Q: The target is a DUF6968 domain-containing protein, or possibly one domain of it: MKRDEYVSIRKLSGVRGSGEAVDITVAVGIPYRDEKMDSWACPVKAEGLFKKLADQHGIDSWQAFRLCQKLVVSLLHDFLDKGGKLYIFGEDKEMTYEEIEEFF

The starting nanobody, numbered sequentially along its chain, is: QVQLVESGGGLVQPGGSLRLSCVASGFNFIIYAMNWFRQAPGKEREFVAGVESLSGFTYYADSVKGRFTVSRDDAKNTVYLQMNSLKPEDTGVYYCKRDLGDPDHDLWGQGTQVTVSS

This is the structural model for those sequences.
């Protein structure tokens, strides 16, 4: 079993458009130099929604990390677009599109 | 309906050019990397070129570097493959594929035939 290498982690509760409840963990890892791609790469995950996500690439570690965060926001917006609802884990307050963009 | 539809294939002489298009519908195009693969008769499907979603970084198989250019237009939900200096070994069916890193979310198009022959 691999150790958890993620450095920025957040948990959410979701309800799909179908009514199915899902626990979601989004996380961004440590940027690293990808010599093959001649770029910086950054791990990202959205457990509960996807089994795995491809690393995001950028011109430096800052951009790679930021692009992972932008991907997370896009995935959470997509969940809402499909009729889903998102909550801060353990709370009843439904998050808006704007709060997702601001908070994540 | 969730689908990818390739077009732009055809018959072309060696040294010629073609531009392939792949139009996506029914899903959030901007979150997916988009890849082109090709398959010659009797051979395995091979990677040709790809473009990442947010960064726009492009990648190419060694055999097509300098000759092919991949690009995307997120406003039109379309990925393109500009193929220049075509060779007979570029002949095959070209497929586009969406990729997010999770095979359960992979989607392939039907393919478009490219034939390079004198």
């Amino acid at each position: 079993m691999k150790r958890d290498e993620y450095v920025s982690i957040r948990k959410l509760s979701g309800v799909r458009g179908s009514g199915e409840a899902v626990d979601i963990t989004v996380a961004v890892g440590i940027p690293y130099r990808d010599e093959k791609m001649d770029s910086w790469a950054c791990p990202v995950k959205a457990e509960g929604l996807f089994k795995k996500l491809a690393d995001q690439h950028g011109i430096d570690s800052w951009q790679a990390f930021r692009l992972c965060q932008k991907l997370v926001v896009s995935l959470l917006h997509d969940f809402l677009d499909k009729g889903g609802k998102l909550y801060i884990f353990g709370e009843d307050k439904e998050m808006t599109y704007e709060e997702i963009e601001e908070f994540f | 309906q969730v689908q990818l539809v390739e077009s732009g294939g055809g018959l072309v002489q060696p040294g010629g050019s073609l531009r392939l298009s792949c139009v996506a519908s029914g899903f959030n195009f901007i979150i997916y990397a988009m890849n082109w693969f090709r398959q010659a008769p009797g051979k395995e499907r091979e990677f040709v070129a790809g473009v990442e979603s947010l960064s726009g970084f492009t990648y190419y198989a060694d055999s097509v570097k300098g000759r092919f250019t991949v690009s995307r237009d997120d406003a039109k939900n379309t990925v393109y493959l500009q193929m220049n200096s075509l060779k007979p070994e570029d002949t095959g069916v070209y497929y586009c594929k969406r990729d997010l890193g999770d095979p359960d979310h992979d989607l392939w198009g039907q393919g478009t035939q490219v034939t390079v022959s004198s």

A: Every structure and outcome here is computed, and none has been confirmed by experiment.

Q: The first trial is D102S, in the binder's CDR3. How does it fare?

A: It ranks far lower than the start. D102 lies against the target's loop residue K51 and hydrogen-bonds to its backbone. Serine is shorter and uncharged, so it may not sustain that hold, but the variant's placement is too uncertain to tell.

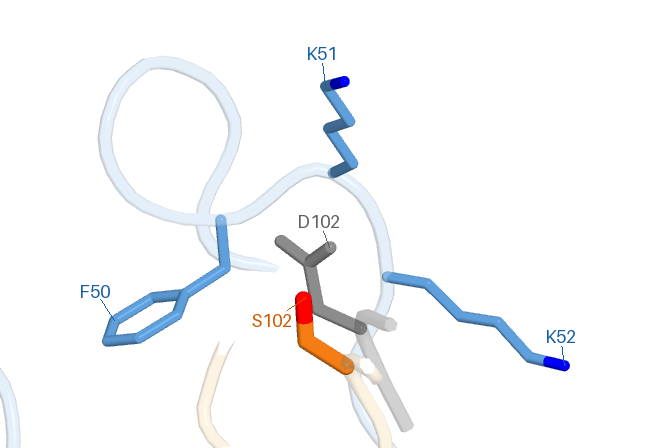
D102S beside target F50, K51 and K52, with the old side chain gray, the new one orange and target residues blue. Only one of the repeated predictions is pictured each time, with dashes for its possible hydrogen bonds; the text goes by what most predictions agree on, which may be fewer bonds.

Q: What about D104Q, nearby in CDR3?

A: This is a much poorer predicted binder. D104 forms a salt bridge with target K51, whereas neutral glutamine makes no lasting contact, suggesting that the charge matters. Binder S55 now meets target L67, but binder E52 loses a hydrogen bond to target H57.

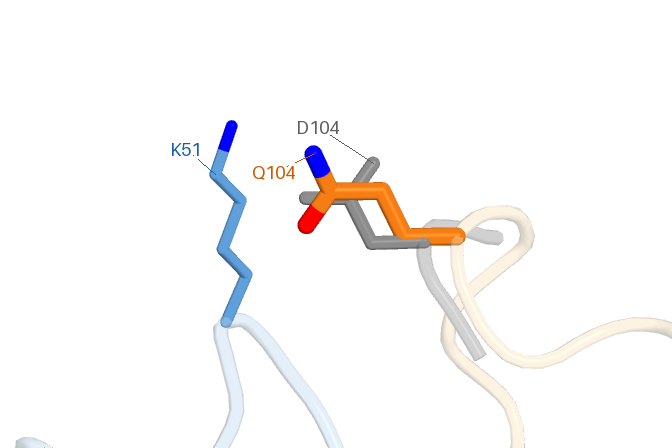
D104Q with target K51.

Q: And S53R, in CDR2?

A: It falls far below the start. The serine only grazes target Q56, and with arginine the complex cannot be modelled reliably. There may be no room for a long, charged side chain.

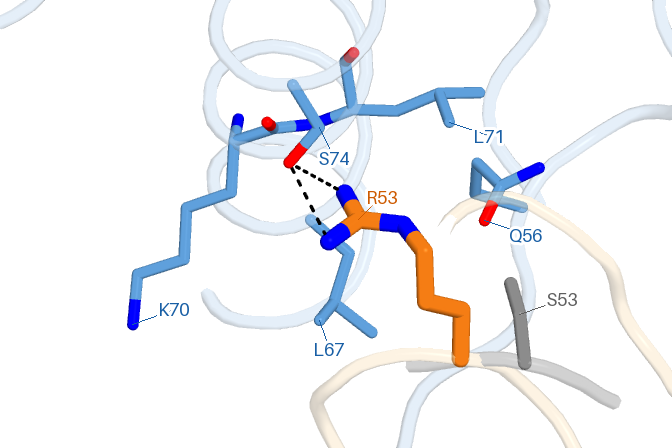
S53R with target Q56, L67, K70, L71 and S74.

Q: What does G101A do in CDR3?

A: The design ranks much lower. G101 skims the target loop at K52, L53 and A54. Alanine adds just a methyl group, yet the binding arrangement becomes uncertain. Perhaps space is tight, or CDR3 needs a backbone shape that glycine adopts easily.

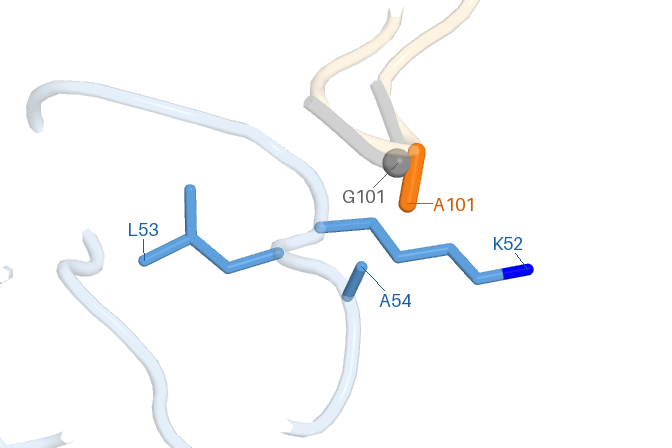
G101A with target K52, L53 and A54.

Q: How does G101K compare?

A: It too is a far poorer predicted binder, with no dependable placement. Lysine brings positive charge toward the target's K52, but neutral alanine also ranks low, so repulsion alone is an unlikely explanation.

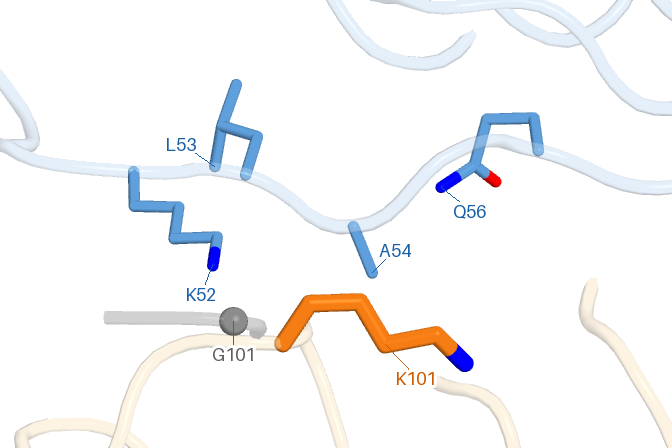
G101K with target K52, L53, A54 and Q56.

Q: And G101F?

A: Again the ranking drops steeply. An aromatic ring could in principle cover target L53, but no convincing complex emerges. Losing glycine itself looks like the common problem.

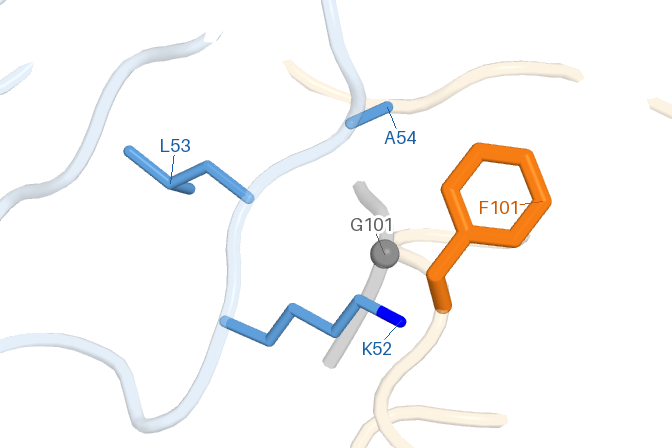
G101F with target K52, L53 and A54.

Q: What happens with I31L, E52N, G101Y and D102Y together?

A: The combination ranks far lower. In the start, CDR1's I31 rests against the target helix at S74 and L75, and CDR2's E52 hydrogen-bonds to target H57. The new contacts cannot be trusted. Replacing G101 and D102 is a plausible cause, though no edit is isolated.

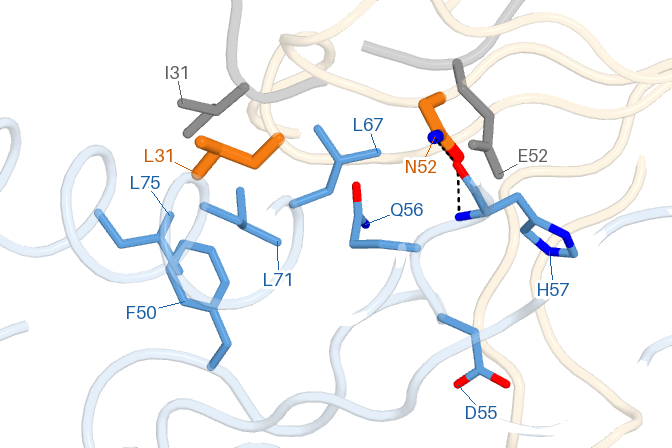
I31L and E52N with target F50, Q56, H57, L67, L71 and L75.

Q: And E52M, F57R, L100I and H105F as a set?

A: They give a much poorer predicted binder. Originally, binder F57 covers target S39 and H57 through I59, L100 sits against target F50 and L53, and H105 also meets F50. Methionine cannot reproduce E52's side-chain hydrogen bonding, but with the variant's position unresolved, no single edit can be blamed.

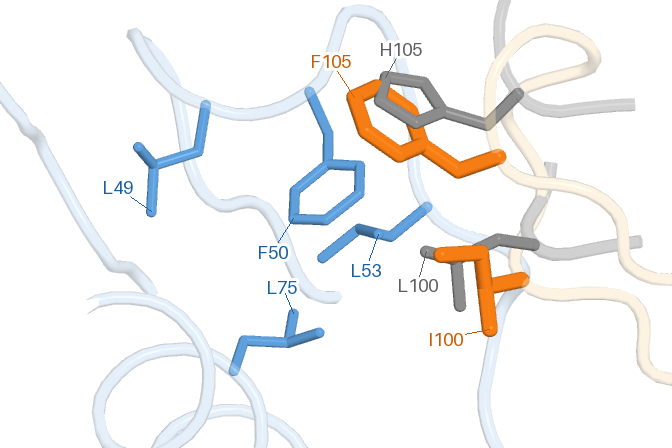
L100I and H105F with target L49, F50, L53 and L75.

Q: What comes of S55L, in CDR2?

A: It ranks far below the start. Serine brushes target H57 and L67, while leucine presses against Q63 and L67. Binder E52 loses a hydrogen bond to target H57, so the extra bulk may shift CDR2 unfavorably.

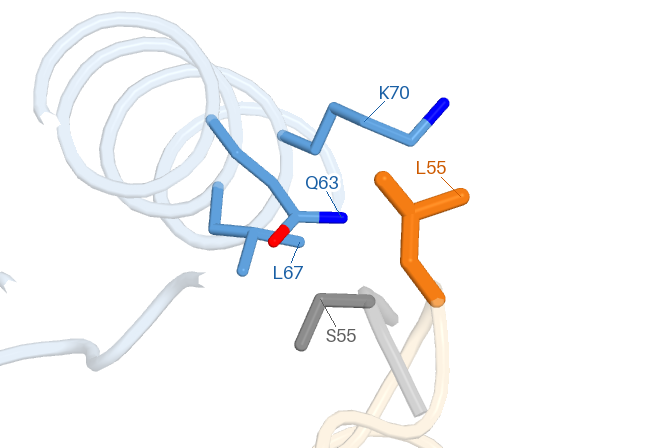
S55L with target Q63, L67 and K70, the old binder laid onto the new pose.

Q: How about F57M, also in CDR2?

A: The ranking is about level, so the start remains the running best. Methionine keeps contact with target S39, H57 and G58 but gives up I59, and binder E52 loses its bond to the target's H57 backbone. The ring appears dispensable.

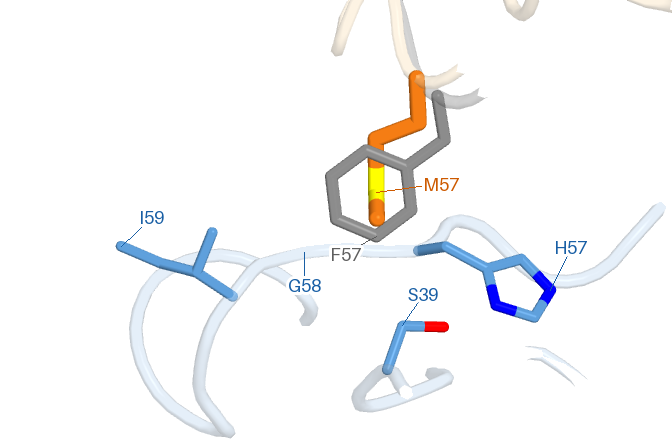
F57M with target S39, H57, G58 and I59.

Q: What is the effect of L54F, in the same loop?

A: It ranks higher and becomes the running best. Both side chains lie against L67, K70 and L71 on the target helix, and the broader ring may cover those leucines and the lysine's carbon chain more fully. The gain comes despite binder N28 losing its hydrogen bond to target D78, and binder I31 leaving target L75.

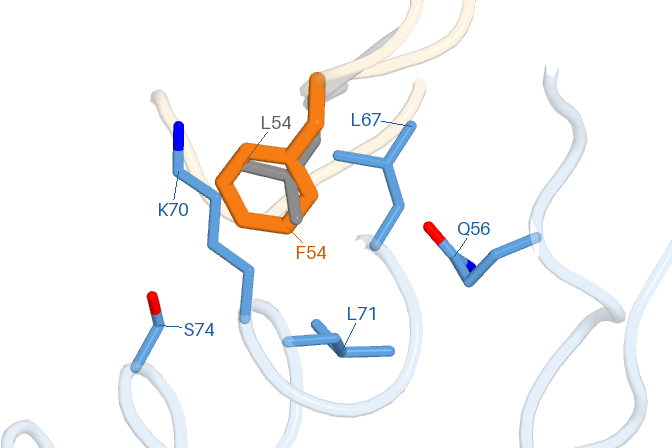
L54F with target Q56, L67, K70, L71 and S74.

Q: With F54 in place, what does L100I do in CDR3?

A: It yields a better predicted binder and is carried forward. Like leucine, isoleucine nestles against target F50 and L53, with a backbone hydrogen bond to target A54. Binder I31 regains target L75. Branching nearer the backbone may suit this hydrophobic patch, though the position's unchanged partners offer no explanation.

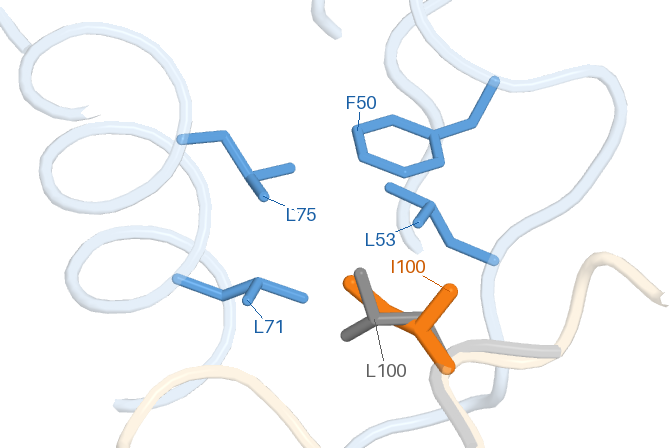
L100I with target F50, L53, L71 and L75.

Q: And H105F by itself?

A: It ranks roughly even with the running best and is not kept. Histidine and phenylalanine both rest against target F50, so either ring seems to serve.

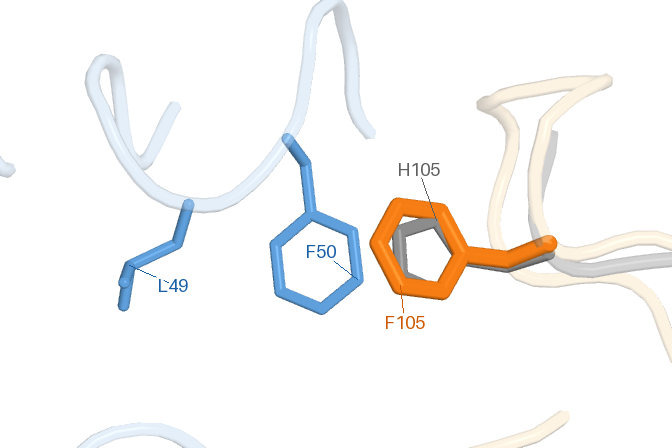
H105F with target L49 and F50.

Q: How does S55T fare?

A: It ranks lower. Threonine makes fuller contact with target L67, but binder I31 leaves target S74 and binder E52 loses a hydrogen bond to target H57. As with leucine, added bulk may unsettle the neighboring residues.

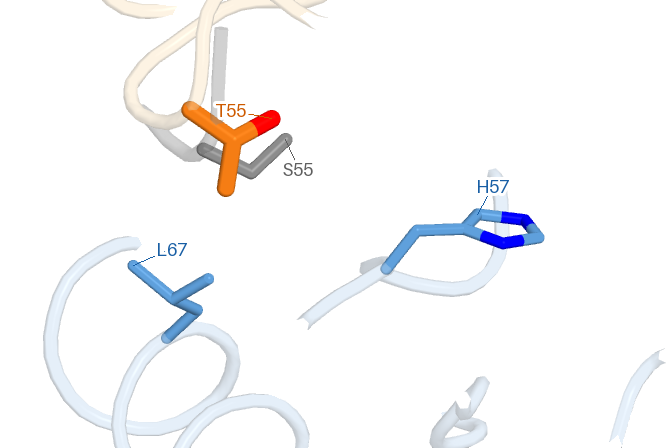
S55T with target H57 and L67.

Q: What about I30S, F57R, H105F and D106E together?

A: This is a better predicted binder, and the whole set joins the running best. Arginine trades phenylalanine's nonpolar contacts for hydrogen bonds to the backbone of target M37 and D38, which suits a long hydrogen-bond donor. F105 stays against target F50, while binder positions 30 and 106 have no persistent contact before or after.

Binder F54 moves off target L67 and onto S74, and binder S55 takes up L67. Binder E52 loses side-chain contact with target H57, so that contact seems expendable here. Arginine's bonds could explain the gain, but the edit is never tried alone.

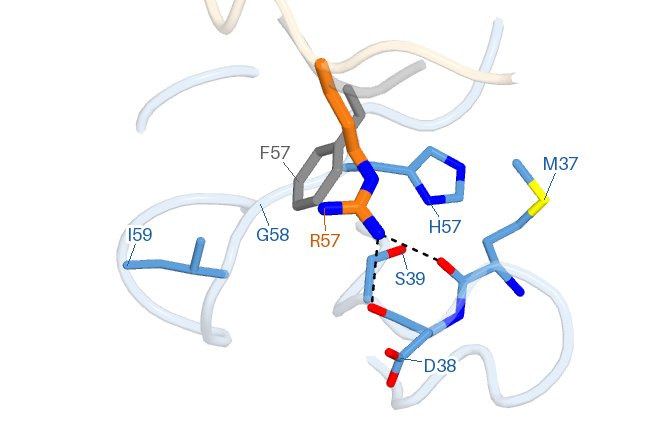
F57R with target M37, D38, S39, H57, G58 and I59.

Q: What does G101E do to this design?

A: It ranks far lower. Glutamate might be expected to pair with target K52, which the glycine skirts, yet the prediction settles on no reliable complex. Small, aromatic, positive and negative replacements all fare alike, pointing to space or backbone shape.

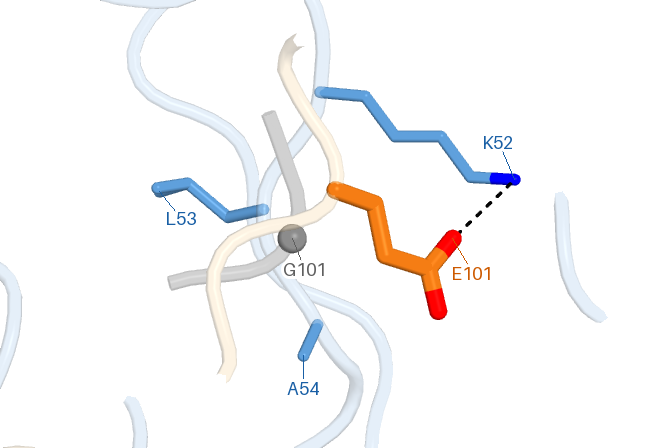
G101E with target K52, L53 and A54.

Q: And S55N, R57F, I100F and D102F combined?

A: The result is a far poorer predicted binder whose placement is unclear. The edits replace serine against target L67, remove arginine's hydrogen bonds, and put rings where I100 and D102 grip the target loop. In the running best, D102 contacts target F50 and K51 and bonds to the backbone of K51 and K52. Crowding there is plausible, but the effects cannot be separated.

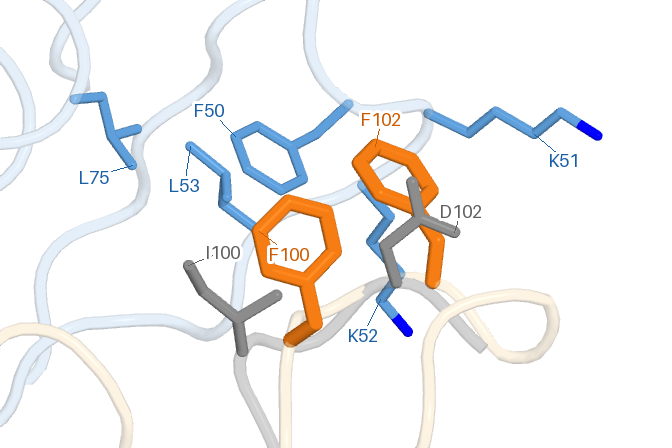
I100F and D102F with target F50, K51, K52, L53 and L75, the variant laid onto the earlier design's pose.

Q: Which design is best overall?

A: The one carrying I30S, L54F, F57R, L100I, H105F and D106E. It ranks far higher than the start, and its interface is predicted with confidence. Its sequence is: QVQLVESGGGLVQPGGSLRLSCVASGFNFSIYAMNWFRQAPGKEREFVAGVESFSGRTYYADSVKGRFTVSRDDAKNTVYLQMNSLKPEDTGVYYCKRDIGDPDFELWGQGTQVTVSS

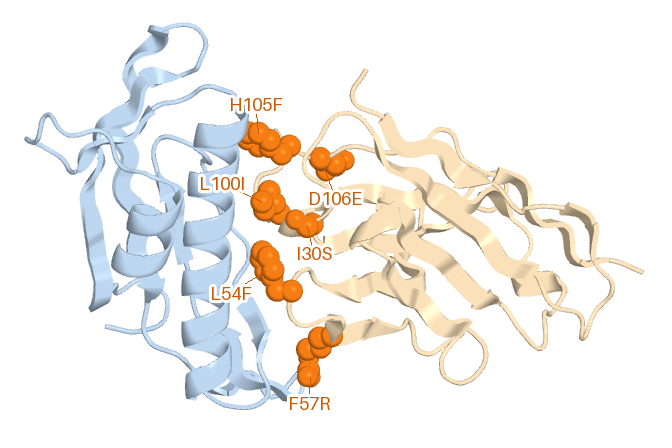
The whole final complex, target pale blue and binder pale orange, with side chains that differ from the start as orange spheres.

Q: What does this target want from a binder?

A: The predictions favor a CDR3 fitted closely to the target loop from F50 to A54. That means isoleucine at binder position 100 against F50 and L53, glycine at 101, and aspartates at 102 and 104 for K51's backbone and charge. Either histidine or phenylalanine at 105 can meet F50.

In CDR2, they favor an aromatic ring at 54 against the target helix at K70, L71 and S74, with small serines at 53 and 55. Position 57 accepts phenylalanine or methionine, while the best design uses arginine to reach the backbone of target M37 and D38, beside binder Y59 resting on M37.

They argue against replacing G101, removing either of those aspartates, or adding bulk at 53 or 55, even when a larger side chain makes new contacts.